Designing a minibinder against an RrF2 family regulator

An isoleucine on one of the target's helices lies at the heart of this site, where both of the starting binder's contacting helices reach it. The target is an RrF2 family transcriptional regulator from Pseudomonadota, possibly a single domain of it, and the binder has 83 residues. Every structure and binding change here is a computed prediction, not an observation.

Target sequence: MRLTALTDYALRVLIYAGSHRDRLCTISEIAHAFDISQTHLMKVSELLSQQGWITTVRGKKGGLRLSKEPHLIHLGAVVRSIEPGFALVECLGSNNKCK

Starting binder: DSDELNKILNKFVEKAIKLMQAVIEVMKGKKKNVDAVEEQIKNAIKEVEEEEEKVDDEIIKALIRLVKDIIKFLLKKLKKIKQ

This is the structural model for those sequences.
């Protein structure tokens, strides 16, 4: 099974933010650190924020930070929130006749 | 057990965070023993690879591989600093 690029980017955002717990991180600096698209990181950050894994702050001095200690972030839940139909795909994939 | 598999994943994510911090310190000139950091990253990659082979859950296995790729990226970044 191949996970989407959004899951990869989510892990990178969480790891980067975890390594800078003393300040907010900008999308631009994370994109530069990992050499990835700001557009994709903006989408990932919105998803992580909607589910409560990160907190975003708007404005010139804005950015993102972890909402929880890294060890308190349930990564299985993060993946399920990013990969649409993940649990549904498992049901359909393992038993197409799953009723 | 999903809780046990998630603990394994969190273990490696926390390891990646500590390695990122070490690489950042090297980049800032605050950590002088670059070879020690490189060895820590290489050992972490070996540890991840060993655990990856033991995990039967395809989803958790795929996530461990993604974390491994991130740790490998840190190694590449560190090697460029050494030049």
């Amino acid at each position: 099974m191949r996970l989407t690029a959004l899951t990869d980017y989510a892990l990178r955002v969480l790891i980067y933010a975890g390594s800078h717990r003393d300040r907010l991180c900008t999308i631009s600096e994370i994109a530069h650190a990992f050499d990835i698209s700001q557009t994709h990181l903006m989408k990932v950050s919105e998803l992580l924020s909607q589910q409560g894994w990160i907190t975003t702050v708007r404005g010139k001095k804005g950015g993102l930070r972890l909402s929880k200690e890294p060890h308190l972030i349930h990564l299985g839940a993060v993946v399920r929130s990013i990969e649409p139909g993940f649990a549904l795909v498992e049901c359909l994939g393992s038993n197409n006749k799953c009723k | 057990d999903s809780d046990e598999l998630n603990k394994i994943l969190n273990k490696f994510v926390e390891k990646a965070i500590k390695l990122m911090q070490a690489v950042i310190e090297v980049m800032k000139g605050k950590k002088k023993n670059v070879d020690a950091v490189e060895e820590q990253i290489k050992n972490a990659i070996k540890e991840v690879e060993e655990e990856e082979e033991k995990v039967d859950d395809e989803i958790i296995k795929a996530l461990i591989r993604l974390v491994k790729d991130i740790i490998k990226f840190l190694l590449k970044k560190l090697k460029k600093i050494k030049q």

Each variant makes replacements in the incumbent, the best binder so far, and is compared with it.

Variant 1. The replacements are I17M, Q21K and I24M, in helix 1. Ile17 rests on target Ile15, Gly18, Ser19 and Pro70, Gln21 on target Ser19, and Ile24 on target His20. How does the predicted favourability of binding change? Result: It goes up, and this becomes the incumbent. Met17 keeps its predecessor's partners except Ser19, which Lys21 still covers, while Met24 grazes target Tyr16 and His20. Binder Glu14 now reaches target Pro70, and binder Met20 reaches target Phe34, although binder Lys28 nears the similarly charged target Arg23. Flexible side chains may let the helix settle better, but no single replacement can take the credit.

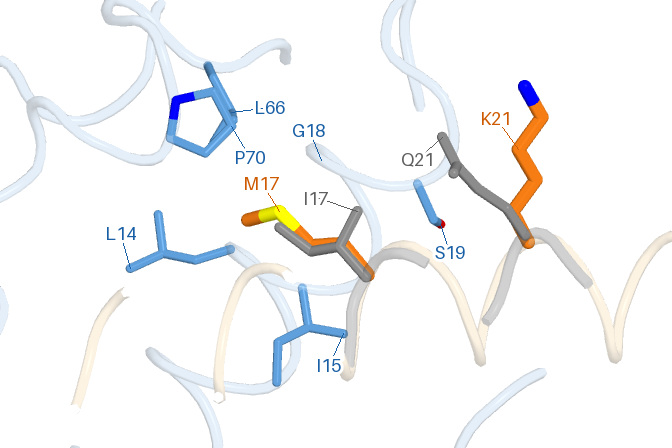
I17M and Q21K near target Ile15, Gly18, Ser19 and Pro70, with old side chains gray, new ones orange and target residues blue. These views use one predicted model apiece and draw its polar contacts as dashes; some don't hold up in repeat predictions, and the text doesn't count them.

Variant 2. Binder Val13 touches target Leu75, and Glu14 lies against target Pro70 and His71. Are V13L and E14I predicted to make the binder stickier? Result: Yes, stickier, and both are carried forward. Leu13 extends to target Ile15 and Ile73 as well, and Ile14 covers the same rings as the glutamate. Binder Asn6 and Asn10 each lose a hydrogen bond to the target backbone. Fuller nonpolar packing, with no charge to strip of water, probably outweighs that loss.

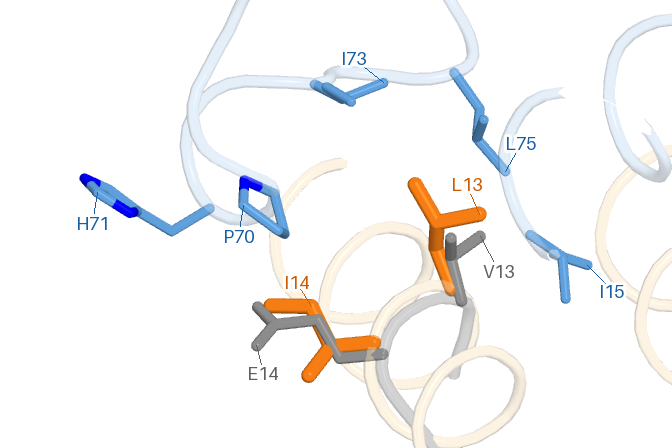
V13L and E14I beside target Ile15, Pro70, His71, Ile73 and Leu75.

Variant 3. Binder Asn6 skims target His74 and Gly76, while Leu19 and Glu58 have no lasting contact. Up, down, or flat: predicted binding after N6Q, L19Y and E58K? Result: Flat. Gln6 hydrogen-bonds to target His74, and the other two stay off the target. An exposed hydrogen bond may merely replace one with water.

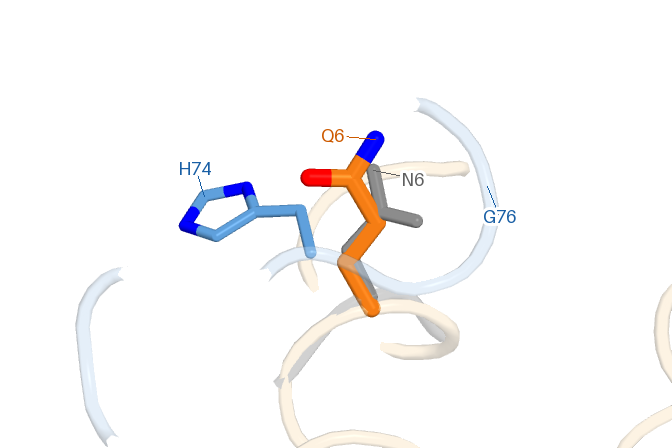
N6Q beside target His74 and Gly76.

Variant 4. N6Q comes with I59L and I71L in helix 3. Asn6 skims target His74 and Gly76, Ile59 grazes target Leu3, and Ile71 has no stable partner. Would these help or hurt the modelled interaction? Result: Neither, really. Gln6 makes only glancing contact and Leu71 none. Leu59 meets target Met1, Leu3, Val79 and Phe86, while binder Ile70 loses target Phe34, so gains and losses may cancel.

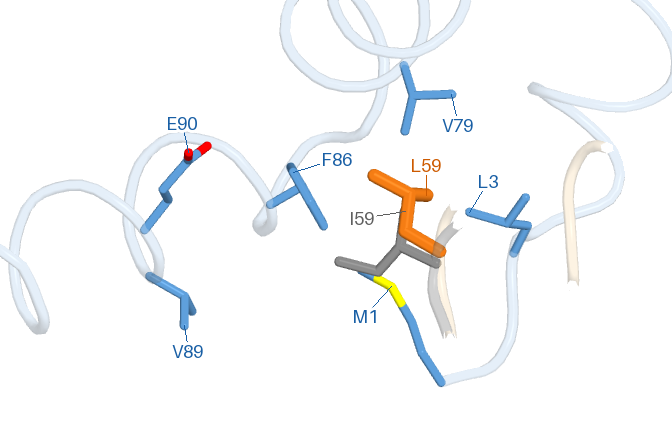
I59L among target Met1, Leu3, Val79 and Phe86.

Variant 5. Binder Leu66 nestles against target Leu3, Thr7, Asp8 and Leu11, and Ile59 grazes that same Leu3. Is I59L with L66K a predicted downgrade? Result: No, essentially a lateral move. Leu59 touches target Met1, and Lys66 keeps target Leu3 and Leu11. Lysine's hydrocarbon stem can plausibly stand in for part of a leucine.

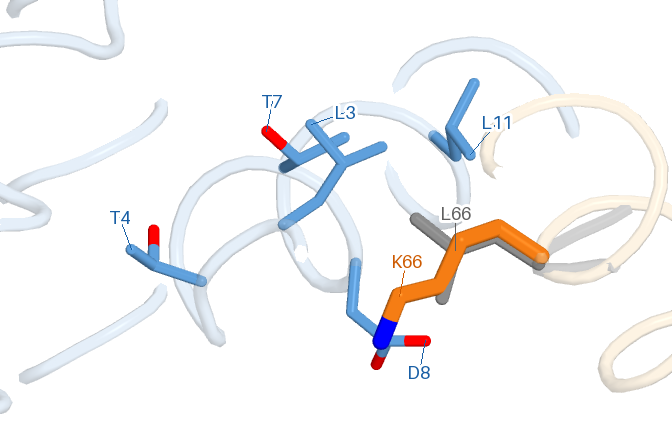
L66K near target Leu3, Thr7, Asp8 and Leu11.

Variant 6. Binder Met27 has no regular partner, and Asn6 sits loosely by target His74 and Gly76. How do N6Q and M27K affect the computed favourability of binding? Result: It is essentially unaffected. Gln6 brushes target His74, Leu75 and Gly76, and Lys27 brushes target His32, probably too lightly to matter.

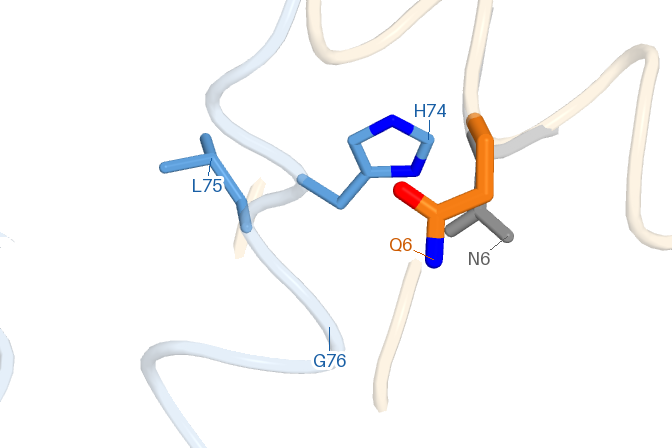
N6Q near target His74, Leu75 and Gly76.

Variant 7. Binder Leu9 lies on target Leu75, Leu66 on target Leu3, Thr7, Asp8 and Leu11, and Phe73 on target Ala33 and Phe34. Are L9Q, L66A and F73Y expected to make the binder stickier? Result: No, less sticky. Gln9 hydrogen-bonds to the target backbone at Leu75 and Gly76, and Tyr73 does so at Ala33, but Ala66 hardly reaches target Leu3 and Leu11. The new bonds may not repay the lost nonpolar bulk, though the cause is not isolated.

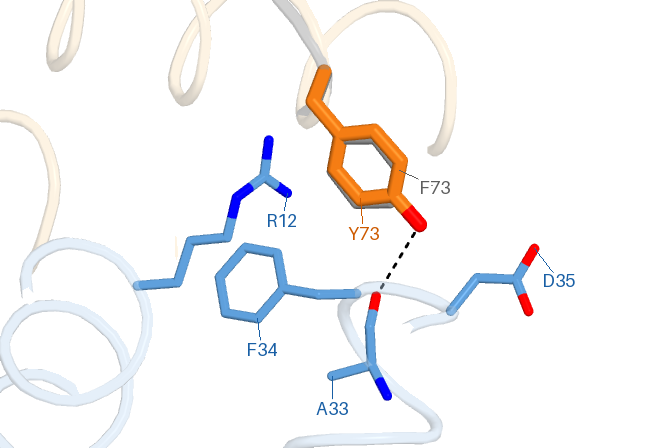
F73Y beside target Arg12, Ala33 and Phe34.

Variant 8. Binder Leu5 has no lasting contact, Asn6 skims target His74 and Gly76, and Ile59 grazes target Leu3. Does predicted binding go up, go down or stay flat after L5N, N6Q and I59L? Result: Flat. Asn5 stays clear, Gln6 leans on and hydrogen-bonds to target His74, and Leu59 meets target Met1 and Phe86. These contacts seem too peripheral to count.

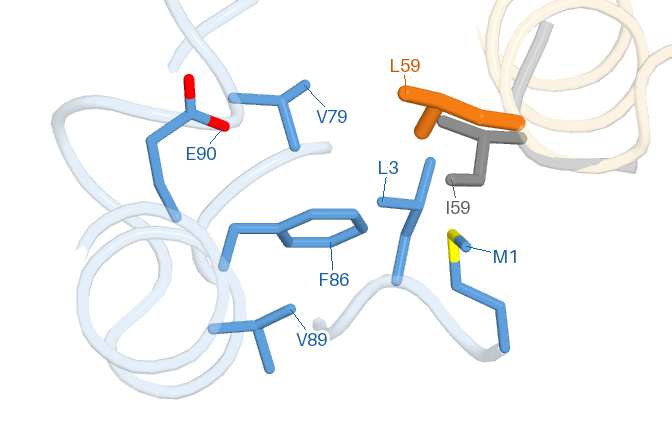
I59L near target Met1, Leu3 and Phe86.

Variant 9. Binder Leu13 spans target Ile15, Ile73 and Leu75, Ile14 covers target Pro70 and His71, and Ala16 touches target Ile15. Would L13I, I14L and A16V help or hurt predicted binding? Result: Hurt, and badly. Ile13 loses target Ile73 and binder Ile70 loses target Phe34, while Leu14 and Val16 keep the old partners. Such small shifts hardly explain the drop. Perhaps branching close to the backbone at 13 and 16 crowds a tight fit.

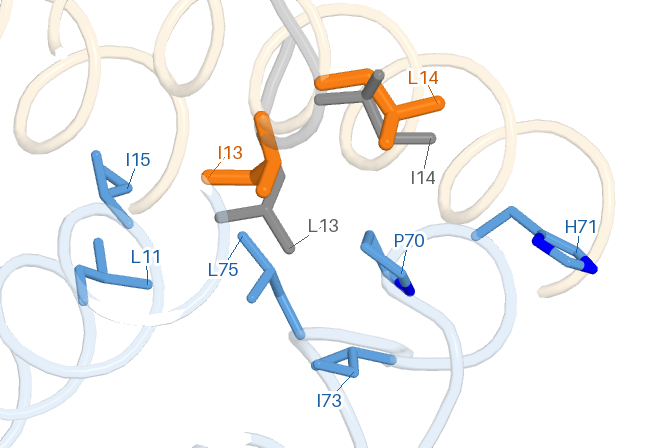
L13I and I14L against target Ile15, Pro70, His71, Ile73 and Leu75.

Variant 10. N6Q and I59L now appear by themselves, replacing light contacts with target His74 and Gly76, and with target Leu3. Should this count as a predicted downgrade? Result: No, a sideways step. Gln6 hydrogen-bonds to the backbone of target Gly76, and Leu59 rests on target Leu3 and Phe86. Their partners shift between variants, suggesting that neither has a firm seat.

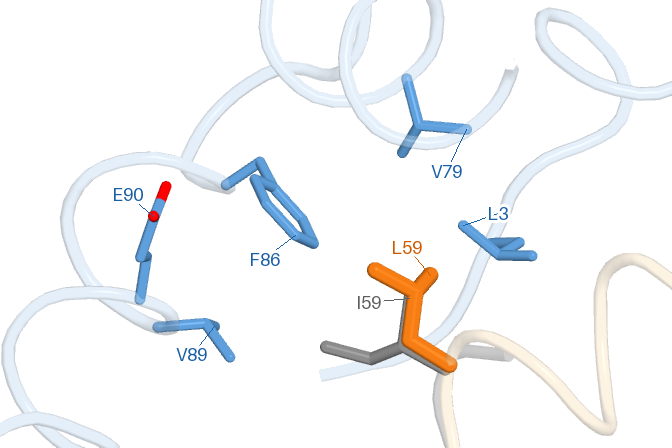
I59L beside target Leu3, Val79 and Phe86.

Variant 11. Binder Met17 covers target Ile15, Gly18 and Pro70, Ile59 grazes target Leu3, and Leu63 touches target Leu3, Leu75 and Val79. What do M17L, I59Q and L63I do to the modelled favourability of binding? Result: It stays about the same. Leu17 keeps methionine's partners, Gln59 meets target Met1 and Phe86, and Ile63 trades target Leu3 for Phe86. A few neighbouring contacts lapse, but similar nonpolar side chains apparently serve at 17 and 63.

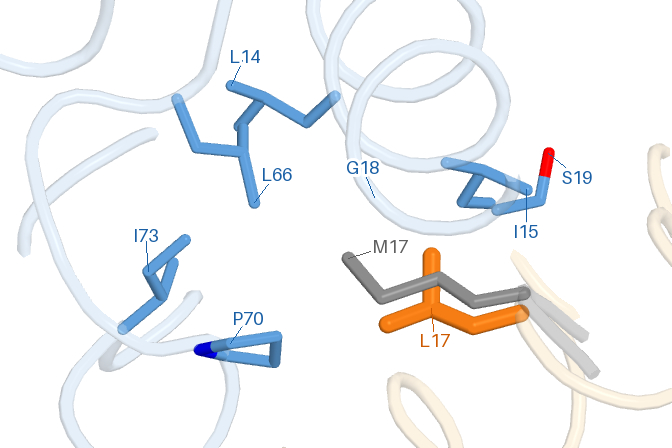
M17L near target Ile15, Gly18 and Pro70.

Variant 12. Binder Ile14 lies on target Pro70 and His71, and Met17 on target Ile15, Gly18 and Pro70. Do I14T and M17L make the binder stickier in the prediction? Result: No, far less sticky. Leu17 keeps those partners, but Thr14 has no stable contact, and binder Ile70 loses target Phe34. Since variant 11 tolerates M17L, threonine is the likelier cause. It seems too short to cover rings that even glutamate reaches.

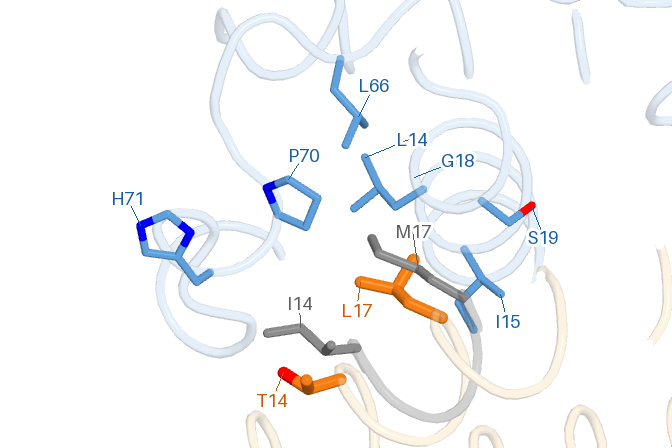
M17L and I14T near target Ile15, Gly18, Pro70 and His71.

Variant 13. Binder Lys28 sits near the positive target Arg23, and Ile59 grazes target Leu3. Up, down, or flat: computed binding after K28A and I59L? Result: Flat. Ala28 removes the pairing of like charges, and Leu59 rests on target Leu3 and Phe86. Water probably screens that repulsion already.

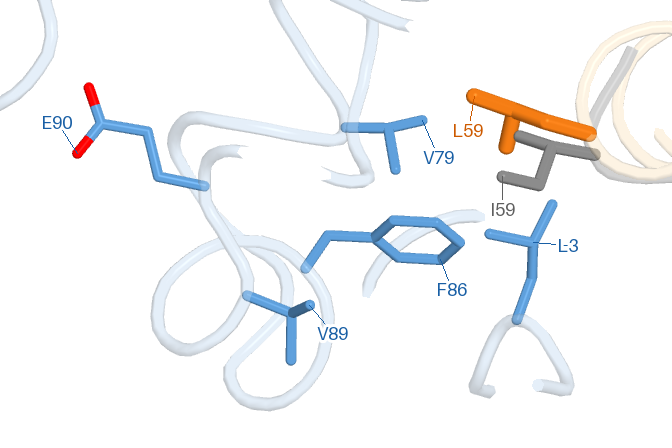
I59L near target Leu3 and Phe86.

Variant 14. Binder Leu13 touches target Ile15, Ile73 and Leu75, Lys21 touches target Ser19, and Ile70 lies on target Leu11, Arg12, Ile15 and Phe34. Would L13E, K21P and I70E help or hurt the predicted interaction? Result: Hurt, severely. The binder can no longer be placed reliably, so its contacts are unknown. Charges facing nonpolar surface and a proline within a helix are all plausible causes.

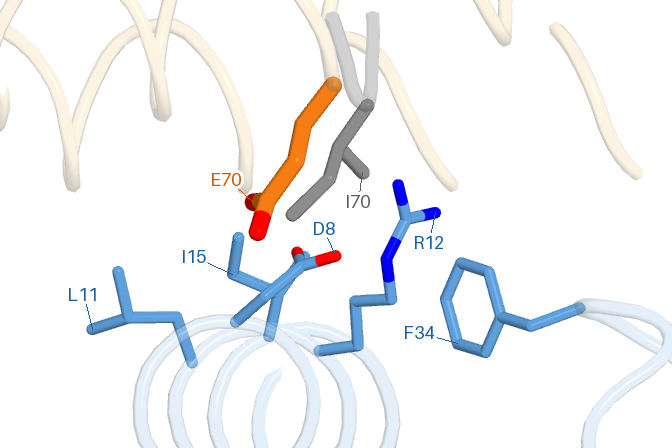
I70E with target Leu11, Arg12, Ile15 and Phe34.

Variant 15. Binder Asn6 skims target His74 and Gly76, and Asp57, in a loop, has no partner. Asn10 touches target His71 and hydrogen-bonds to the target backbone at Pro70 and Ile73. Do N6L, N10L and D57H amount to a predicted downgrade? Result: No, roughly an even trade. Leu6 meets target Gly76, Leu10 meets target His71 and Leu75, and His57 stays clear. Binder Leu13 loses target Ile73. The new packing may offset the lost hydrogen bonds.

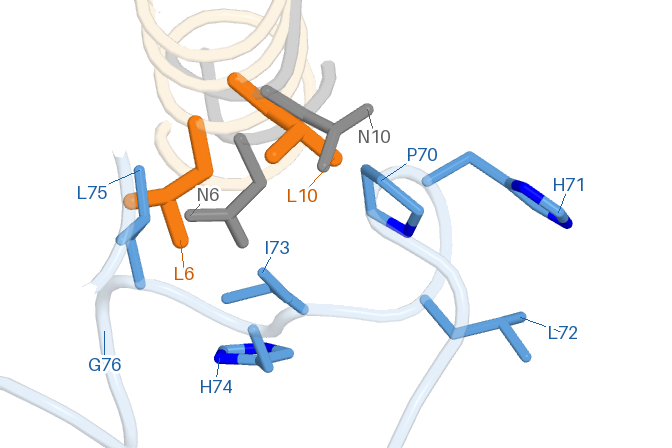
N10L and N6L along the target stretch from Pro70 to Gly76.

Variant 16. Binder Met17 covers target Ile15, Gly18 and Pro70, Ile59 grazes target Leu3, and Leu66 lies on target Leu3, Thr7, Asp8 and Leu11. How do M17Y, I59Y and L66Y affect the expected favourability of binding? Result: It falls sharply. Tyr17 and Tyr66 keep the old partners, and Tyr59 reaches target Gly76, Val79 and Phe86. Tyr59 and Tyr66 even hydrogen-bond to the target backbone. However, binder Leu9 loses target Leu75 and binder Leu13 loses target Ile73, so the bulky rings may be prying helix 1 away.

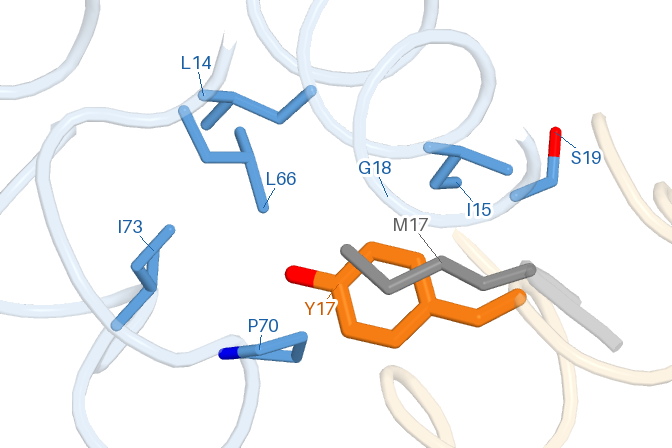
M17Y among target Ile15, Gly18, Ser19 and Pro70.

Variant 17. Binder Glu58 has no lasting contact, and Ile59 grazes target Leu3. Are E58K and I59L predicted to make the binder stickier? Result: No, about equally sticky. Lys58 brushes target Met1, while Leu59 meets target Met1, Leu3 and Phe86. Again this edge seems to offer little.

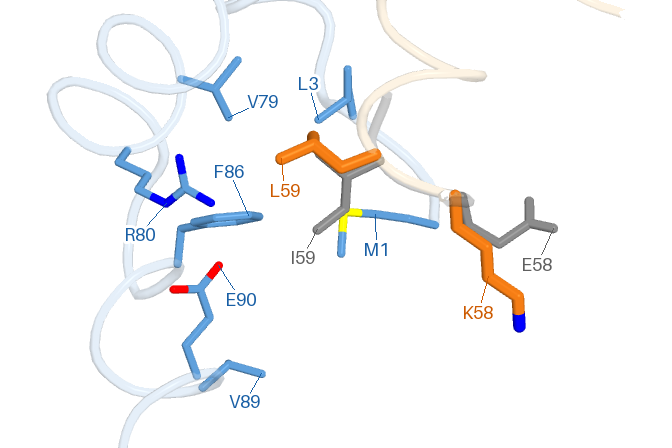
I59L and E58K near target Met1, Leu3 and Phe86.

Variant 18. Binder Glu50, in helix 2, has no partner, and Val67 only just reaches target Leu11 and Leu75. Up, down, or flat: predicted binding after E50K and V67I? Result: Flat. Lys50 stays off the target, and Ile67 touches the same leucines just as lightly, so its extra carbon apparently adds no useful packing.

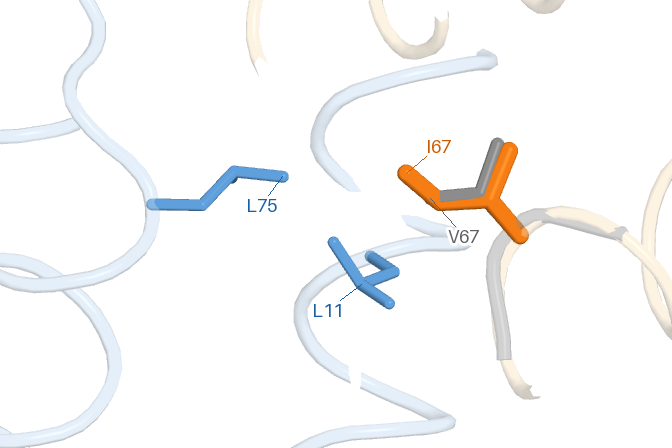
V67I near target Leu11 and Leu75.

The best design overall is variant 2, carrying V13L, E14I, I17M, Q21K and I24M. It is predicted to bind far better than the start, with a confidently modelled interface.

Final binder: DSDELNKILNKFLIKAMKLMKAVMEVMKGKKKNVDAVEEQIKNAIKEVEEEEEKVDDEIIKALIRLVKDIIKFLLKKLKKIKQ

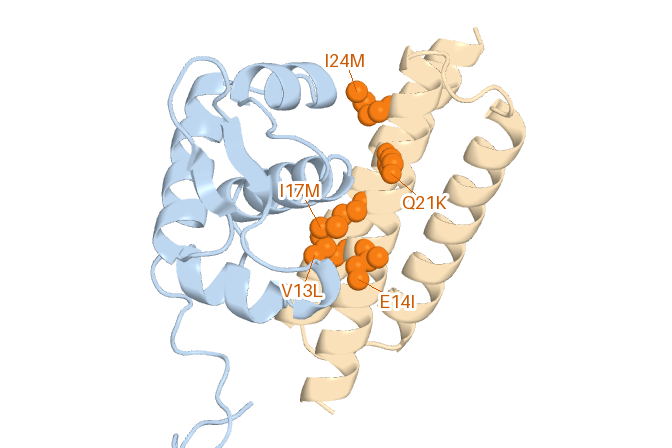
The final complex, with the target pale blue, the binder pale orange and side chains that differ from the start as orange spheres.

The predictions favor closely fitted nonpolar side chains around target Ile15, Pro70 and Leu75. On binder helix 1, that means leucine at 13, isoleucine at 14, alanine at 16 and methionine or leucine at 17, with Leu9 and Met20 on either side. Position 10 accepts either hydrogen bonding or packing. On helix 3, Leu63, Leu66, Ile70 and Phe73 cover the surface from target Leu3 through Leu11 to Phe34, and 66 seems to need a medium or long aliphatic stem. Extra contacts at binder positions 6 and 59 bring no clear predicted gain.

Although the replacements were tested in groups, the predictions argue against a short polar residue at 14, charges at 13 and 70, proline within helix 1, added branching at 13 and 16, and trading a snug fit for bulky rings or extra hydrogen bonds.